Side-chain replacements in a minibinder directed at an Actinomycetes tyrosine-protein phosphatase

The target was a tyrosine-protein phosphatase from Actinomycetes, modelled with the sequence: MTVIAVDGLTGFRDVGGMSAAGGVIREGRLFRSGHLAGLDEEGADALRTRIRRILDLRADDEAAEDVTALEGVAITRLPLYLGSTRSFFLEDYSLGEIYAHLLSGSSAQLVAAARMIAAGEPTLVHCTAGKDRTGVVIALVLSAVGADRDAVVSDYALTSQLIPAEHRRATSERLAAKYPKSQHAWMLATESPAEVMSATLAALDAEWGSAAEYLLAHGFTIEELAALRAALVAPASPAPSEGDPS

The starting binder was: PSPLLRAKYHLIDKVVEYVHIGDMEKAIEKVDIFEKRLKKIGGNLEKLFEIAKELREKLIEYKKKLESGNITEEESKEYQKEIYELLKEIYNN

In silico complex, binder last:
């Protein structure tokens, strides 16, 4: 993956370049970031040269005040609801429990996200922080096309390191004051631990066999799976078809 | 998910993967594994064995055509389409 510095945009990166079964994940196809509220015109130009689609995973109340049109870029909203942040802190849910709930309760939305990416146009996936909802979508899709598991987990874990340290510290202090008994408030708000994503994907494999099998079981089609592989994986040996997916 | 559904999903996932990377030999091996799973599951699965035989034959035919060096892009796409239709028949039966 390649982190790309854009003013006003946290964690913007191309997730391509990691090894996959029989090939490598294509560069220029799948990007991730936090929200776009701070984007200026130079940042908008940087996106327009790299992406054709934005998949905004934020809930309606998160998106209401900062939706931005980008000329030449199609923006699709696909809300992926984590639940109330306040409820998670008060009930002391772990990050792993939240990810398990996304996979069990939001499968239709996760399949829709994979379908959008399978169309093969350069796509930016984002939520508010670019950590949890974005992290689950990216990890699911890369795993479904056979990306190297350690690389998938490492990309997820990089996310918290790209959040400015002052923002992490301020958030941690605020939550410790507000929810002093929560063991998980820090992690929910600021962390993207490698072991949490590793365990989430291992549990997916145990229940469904693989991320690809999860998608097929939840309505992803055979043609869509083939399209997703074509969109994201450059084979080490040439595919039987000469046409590159685009 | 039932053992039969898991067997079907695994076959679909792996055949799509190996067709994409051009490894028909590995795709054929996955059909063999699928048939072994069907035997262990048991019951009246004769239709699935028939479709698996057709799938293997199509994969062998495609492998030979690729090895000949005499395949067009259009022919390759048609083989892939036929393979995906047989996978749909497995899913639906």
């Amino acid at each position: 993956m390649t982190v790309i510095a854009v003013d006003g945009l946290t964690g913007f990166r191309d997730v391509g370049g990691m090894s996959a079964a029989g090939g490598v994940i294509r560069e220029g196809r799948l990007f991730r970031s936090g929200h776009l509220a701070g984007l200026d015109e130079e940042g908008a130009d940087a996106l327009r040269t790299r992406i054709r689609r934005i998949l905004d995973l934020r809930a309606d109340d998160e998106a209401a005040e900062d939706v931005t049109a980008l000329e030449g870029v199609a923006i699709t909203r696909l809300p992926l609801y984590l639940g109330s942040t306040r409820s998670f802190f008060l009930e002391d849910y772990s990050l792993g429990e939240i990810y398990a709930h996304l996979l069990s309760g939001s499968s239709a939305q996760l399949v829709a996200a994979a379908r959008m990416i399978a169309a093969g146009e350069p796509t930016l996936v984002h939520c508010t922080a670019g950590k949890d909802r974005t992290g689950v979508v990216i990890a699911l899709v890369l795993s479904a096309v056979g990306a190297d598991r350690d690389a998938v987990v490492s990309d997820y874990a990089l996310t918290s390191q790209l959040i400015p340290a002052e923002h992490r510290r301020a958030t941690s202090e605020r939550l410790a004051a507000k929810y002093p008994k929560s063991q998980h408030a820090w992690m929910l708000a600021t962390e993207s631990p490698a072991e949490v994503m590793s365990a989430t994907l291992a549990a997916l494999d145990a229940e469904w066999g693989s991320a690809a099998e999860y998608l097929l079981a939840h309505g992803f089609t055979i043609e869509e799976l083939a399209a997703l592989r074509a969109a994201l994986v450059a084979p080490a040996s040439p595919a039987p078809s000469e046409g590159d997916p685009s | 998910p039932s053992p039969l559904l898991r067997a079907k999903y695994h076959l679909i996932d792996k055949v799509v993967e190996y067709v994409h990377i051009g490894d028909m030999e590995k795709a054929i091996e996955k059909v063999d594994i699928f048939e072994k799973r069907l035997k262990k599951i048991g019951g009246n699965l004769e239709k699935l064995f028939e479709i698996a035989k057709e799938l293997r034959e199509k994969l062998i035919e495609y492998k030979k055509k690729l090895e000949s060096g005499n395949i067009t892009e259009e022919e390759s796409k048609e083989y892939q389409k036929e393979i995906y239709e047989l996978l749909k028949e497995i899913y639906n039966n």

No binder described here was made or assayed, and all structures and effects on binding are predictions.

Trial 1. D13E lengthened the binder's Asp13, which hydrogen-bonded to target Ser210, touched Ala212 and formed a salt bridge with Arg229, but lay near the like-charged Glu213. Predicted stability was essentially unchanged, and the starting design remained the incumbent, or best so far. Glutamate lost the salt bridge and still placed a negative charge beside Glu213.

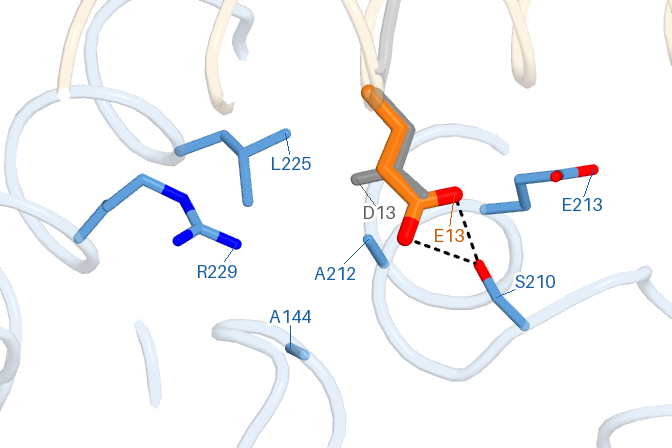
D13E, with the old side chain in gray, the new in orange, and target residues including Ser210, Glu213 and Arg229 in blue. Only one of the repeated predictions is pictured each time, with dashes for its possible hydrogen bonds; only those that persist from model to model count as bonds in the text.

Trial 2. S76W enlarged Ser76 in the binder's fourth helix, which rested against target Pro240. The variant was level with the incumbent by the score and was dropped. Tryptophan also reached target Ala239, a gain perhaps offset when binder Arg6 lost its hydrogen bond to the backbone of target Glu207.

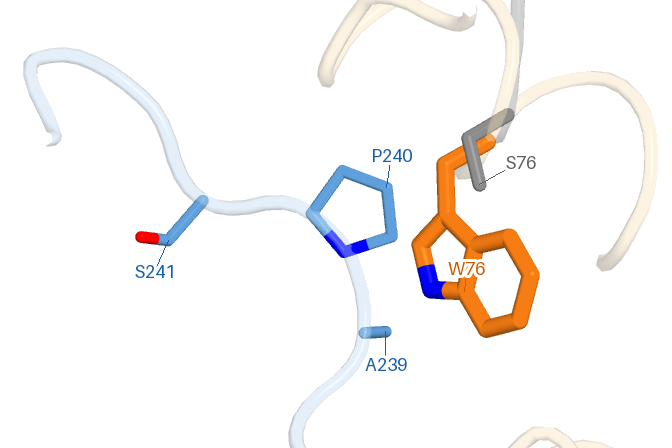
S76W beside target Ala239, Pro240 and Ser241.

Trial 3. Y9R+V16E altered the binder's first helix, where Tyr9 lay against target Glu213, Leu216 and Ala217, and Val16 against target Leu225 and Ala226. The pair was predicted to destabilize the complex severely and was rejected. No reliable binding arrangement emerged. Charges probably suited these largely nonpolar patches poorly, although neither replacement could be blamed individually.

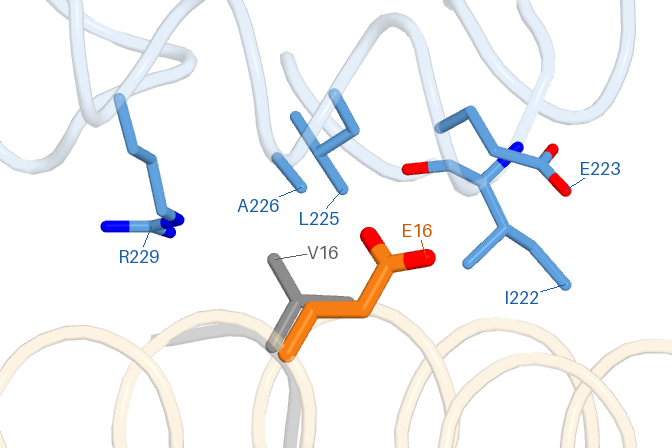
V16E, superimposed on the earlier design's pose, near target Leu225, Ala226 and Arg229.

Trial 4. E73L replaced Glu73 of the binder's fourth helix, which only grazed target Ser241. The score did not separate the variant from the incumbent, which stayed. Leucine contacted target Pro240, Ser241 and Glu242, while binder Arg6 again lost its hydrogen bond.

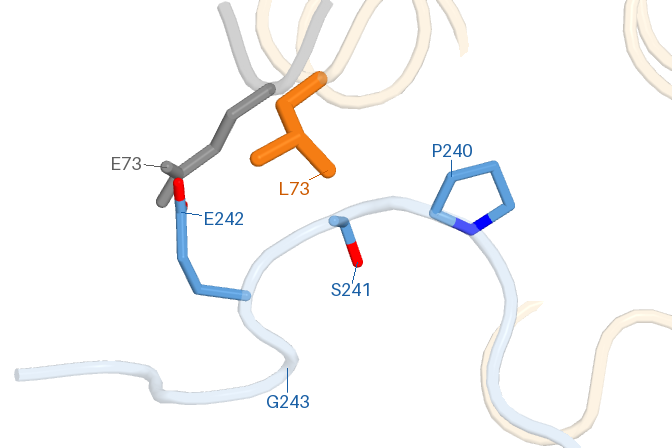
E73L with target Pro240, Ser241 and Glu242.

Trial 5. Y9K exchanged the binder's ring over target Glu213, Leu216 and Ala217 for a flexible, charged chain. Far inferior by the score, it was discarded. Lysine still touched Glu213 and Ala217 but lost Leu216, and the binder shifted on the target. Covering Leu216 apparently mattered more than offering Glu213 an opposite charge.

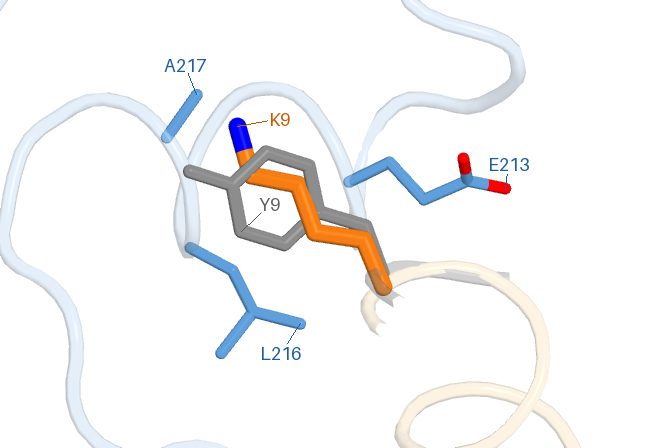
Y9K facing target Glu213, Leu216 and Ala217.

Trial 6. D13V removed the binder carboxylate that engaged target Ser210 and Arg229 while sitting close to Glu213. This replacement was predicted to stabilize the complex, and the variant became the incumbent. Valine nestled against target Ala212 and Glu213, although binder His10 lost a hydrogen bond to Glu213 and binder His20 lost contact with target Ala230. Relief of charge repulsion, which D13E had preserved, plausibly outweighed these losses.

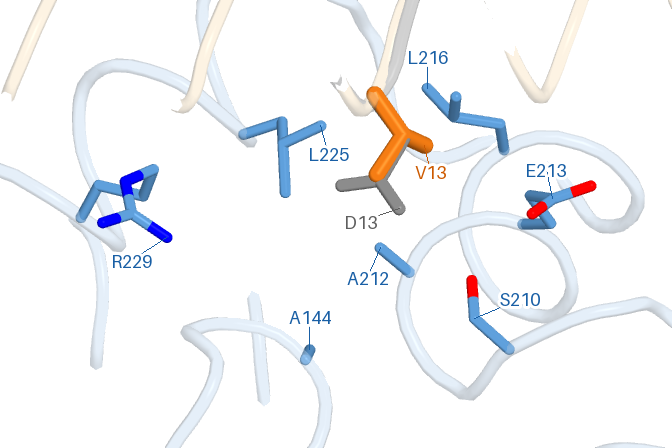
D13V among target Ser210, Ala212, Glu213 and Arg229.

Trial 7. K30Q neutralized Lys30 in the binder's second helix, which had no lasting contact with the target. It made no appreciable difference to the score and was not kept. Glutamine likewise found no partner, consistent with a position outside the interface.

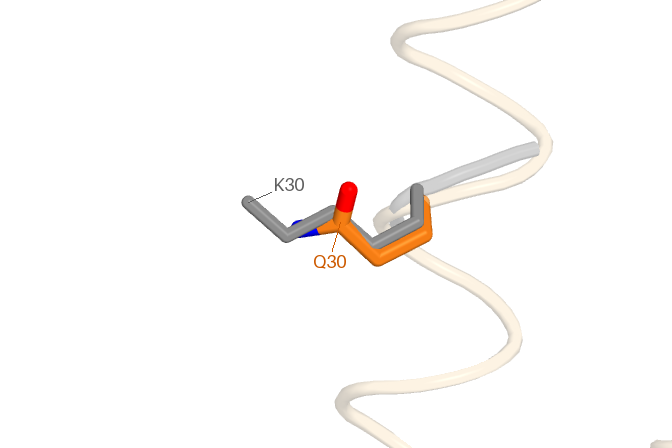
K30Q, with no target residue near enough to be drawn.

Trial 8. H20Y changed the ring at His20 in the binder's first helix, which then touched target Arg229, Val233 and Pro235. The variant was superior by the score, so H20Y joined D13V in the incumbent. Tyrosine kept those contacts and recovered two present at the start: packing with target Ala230 and a hydrogen bond to the Val233 backbone. Binder His10 also regained its bond to target Glu213. The longer side chain probably spanned this site more fully.

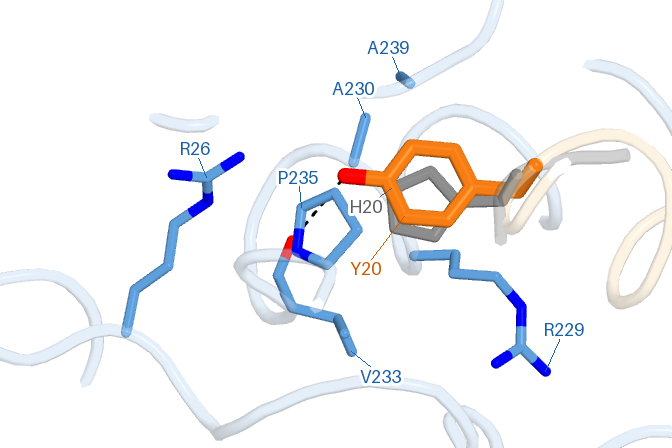
H20Y with target Arg229, Ala230, Val233 and Pro235.

Trial 9. Y9F+V16L removed the hydroxyl of binder Tyr9, over target Glu213, Leu216 and Ala217, and enlarged binder Val16, against target Leu225 and Ala226. Predicted stability stayed about the same, and the incumbent stood. Phenylalanine preserved the ring's contacts, suggesting that the hydroxyl was dispensable. Leucine traded target Ala226 for Ile222, while binder Tyr84 lost Ile222 and binder Glu17 lost its salt bridge to target Arg229.

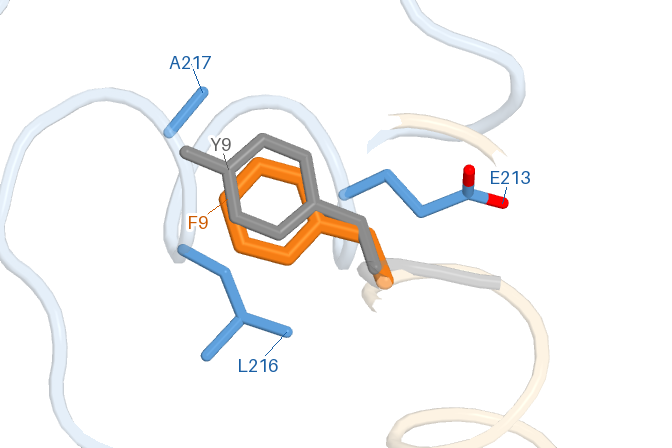
Y9F against target Glu213, Leu216 and Ala217.

Trial 10. K77A shortened Lys77 in the binder's fourth helix, which leaned on target Ser241. Neither superior nor inferior by the score, it was set aside. Alanine made no persistent contact, so the lysine's contribution was probably small.

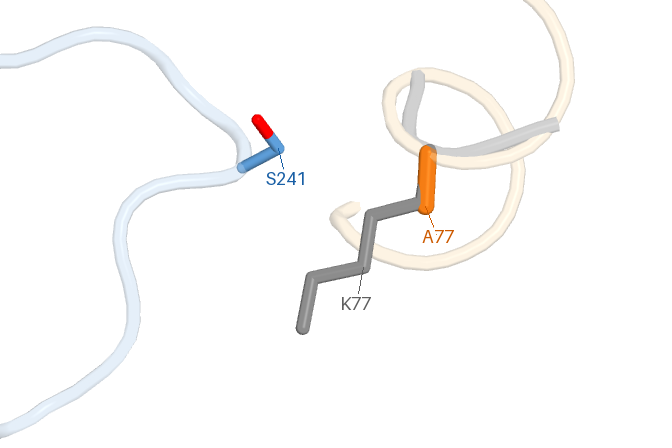
K77A near target Ser241.

Trial 11. E73Q removed the charge from binder Glu73, which in this incumbent brushed target Glu242. The result was a near tie by the score, leaving the incumbent in place. Glutamine settled against target Ser241, but as with leucine, added contact here seemed to count for little.

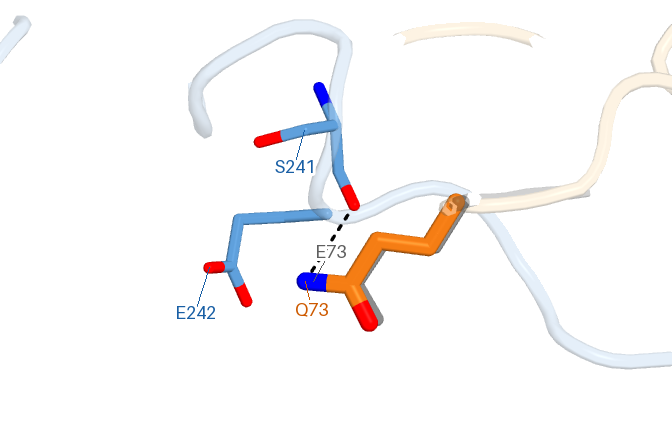
E73Q beside target Ser241 and Glu242.

Trial 12. S76N replaced binder Ser76, by now hydrogen-bonded to the backbone of target Pro240. The complex was predicted to be about as stable as before, and the replacement was not adopted. Asparagine held no consistent contact, implying that the bond was expendable.

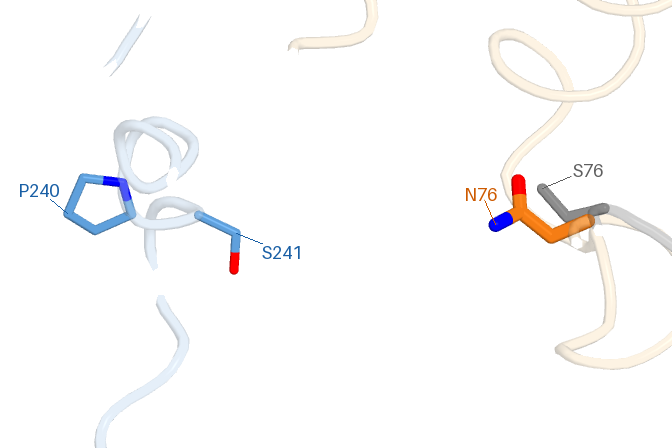
S76N near target Pro240 and Ser241.

Trial 13. Y62Q replaced Tyr62 in the binder's third helix, which scarcely reached target Pro240. The incumbent was retained, as the variant was comparable by the score. Glutamine gave up that marginal contact, apparently without cost.

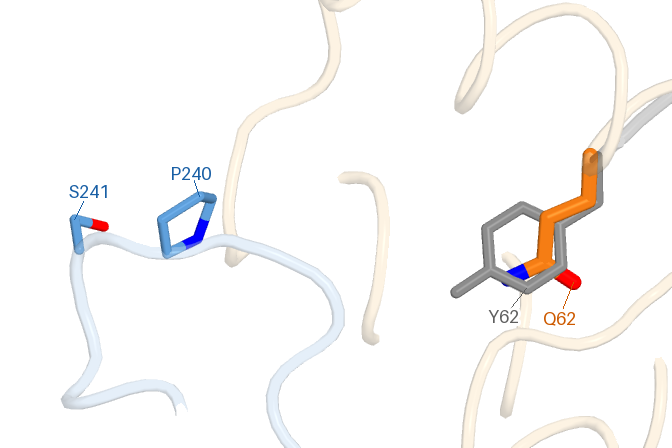
Y62Q with target Pro240 and Ser241.

Trial 14. S76N+Y91Q altered the binder's fourth helix at Ser76, bonded to the backbone of target Pro240, and at Tyr91, which skimmed target Leu216. Together they were predicted to stabilize the complex, and both entered the incumbent. Asparagine only grazed target Ser241, and glutamine lightly touched Leu216 and Ile222. Since S76N alone had been neutral, the gain probably required Y91Q, by itself or in combination. These faint contacts did not explain it.

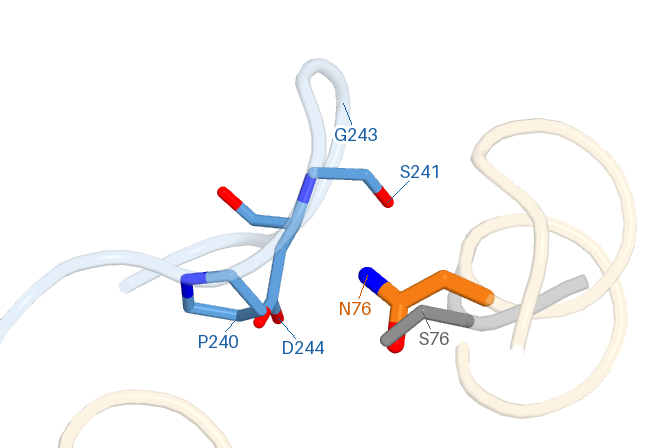
S76N with target Pro240, Ser241, Gly243 and Asp244.

Trial 15. Y84H+K88Y changed the same binder helix, where Tyr84 lay on target Ile222 and Ala226, and Lys88 touched Ile222 and formed a salt bridge with target Glu223. Predicted stability hardly moved, and neither was kept. Histidine contacted Ile222 and hydrogen-bonded to Glu223, while the new tyrosine barely reached Ile222. Binder Glu85 no longer sat near the like-charged Glu223, which may have helped offset the lost salt bridge.

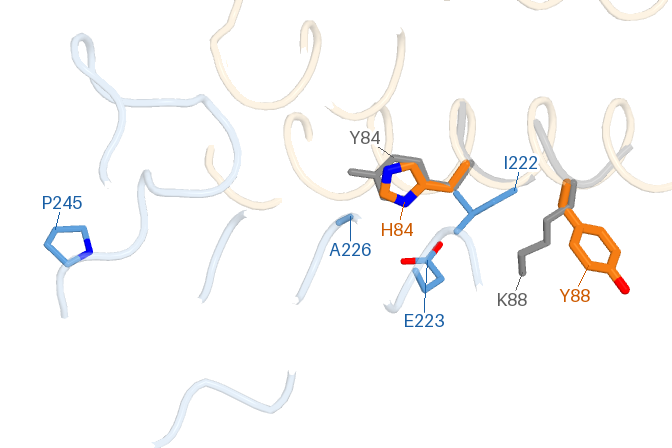
Y84H+K88Y around target Ile222, Glu223 and Ala226.

The best design overall carried D13V+H20Y+S76N+Y91Q, had a confidently modelled interface and was far superior to the start by the score: PSPLLRAKYHLIVKVVEYVYIGDMEKAIEKVDIFEKRLKKIGGNLEKLFEIAKELREKLIEYKKKLESGNITEEENKEYQKEIYELLKEIQNN

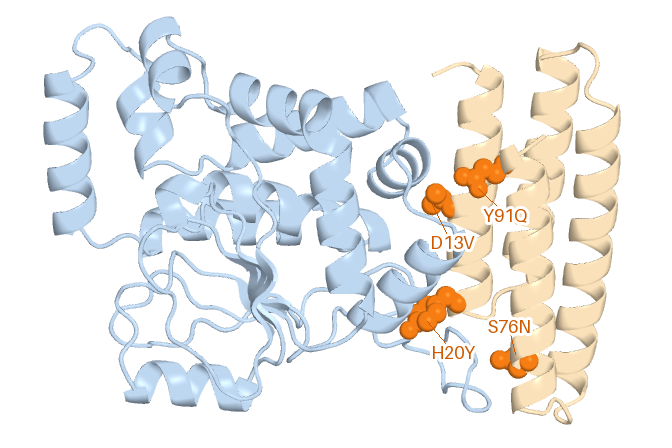
The final complex, with the target in pale blue, the binder in pale orange and the replaced side chains as orange spheres.

The predictions favored a largely nonpolar face on the binder's first helix. This meant an aromatic ring at position 9 over target Leu216, an uncharged valine at 13 beside target Ala212 and Glu213, aliphatic residues at 12 and 16 against target Leu216, Ile222, Leu225 and Ala226, and tyrosine at 20 reaching the backbone of target Val233. Binder Tyr84, Leu87 and Lys88 gathered around target Ile222, and glutamine was preferred to tyrosine at binder position 91, at least alongside Asn76. Salt bridges from binder Glu17 and Lys88 to target Arg229 and Glu223, respectively, appeared replaceable.

The predictions argued against a positive charge in place of the ring at binder position 9, an acid at 13 and, less certainly, an acid at 16. Extra contact with the target's stretch from Ala239 to Glu242 brought no evident predicted benefit.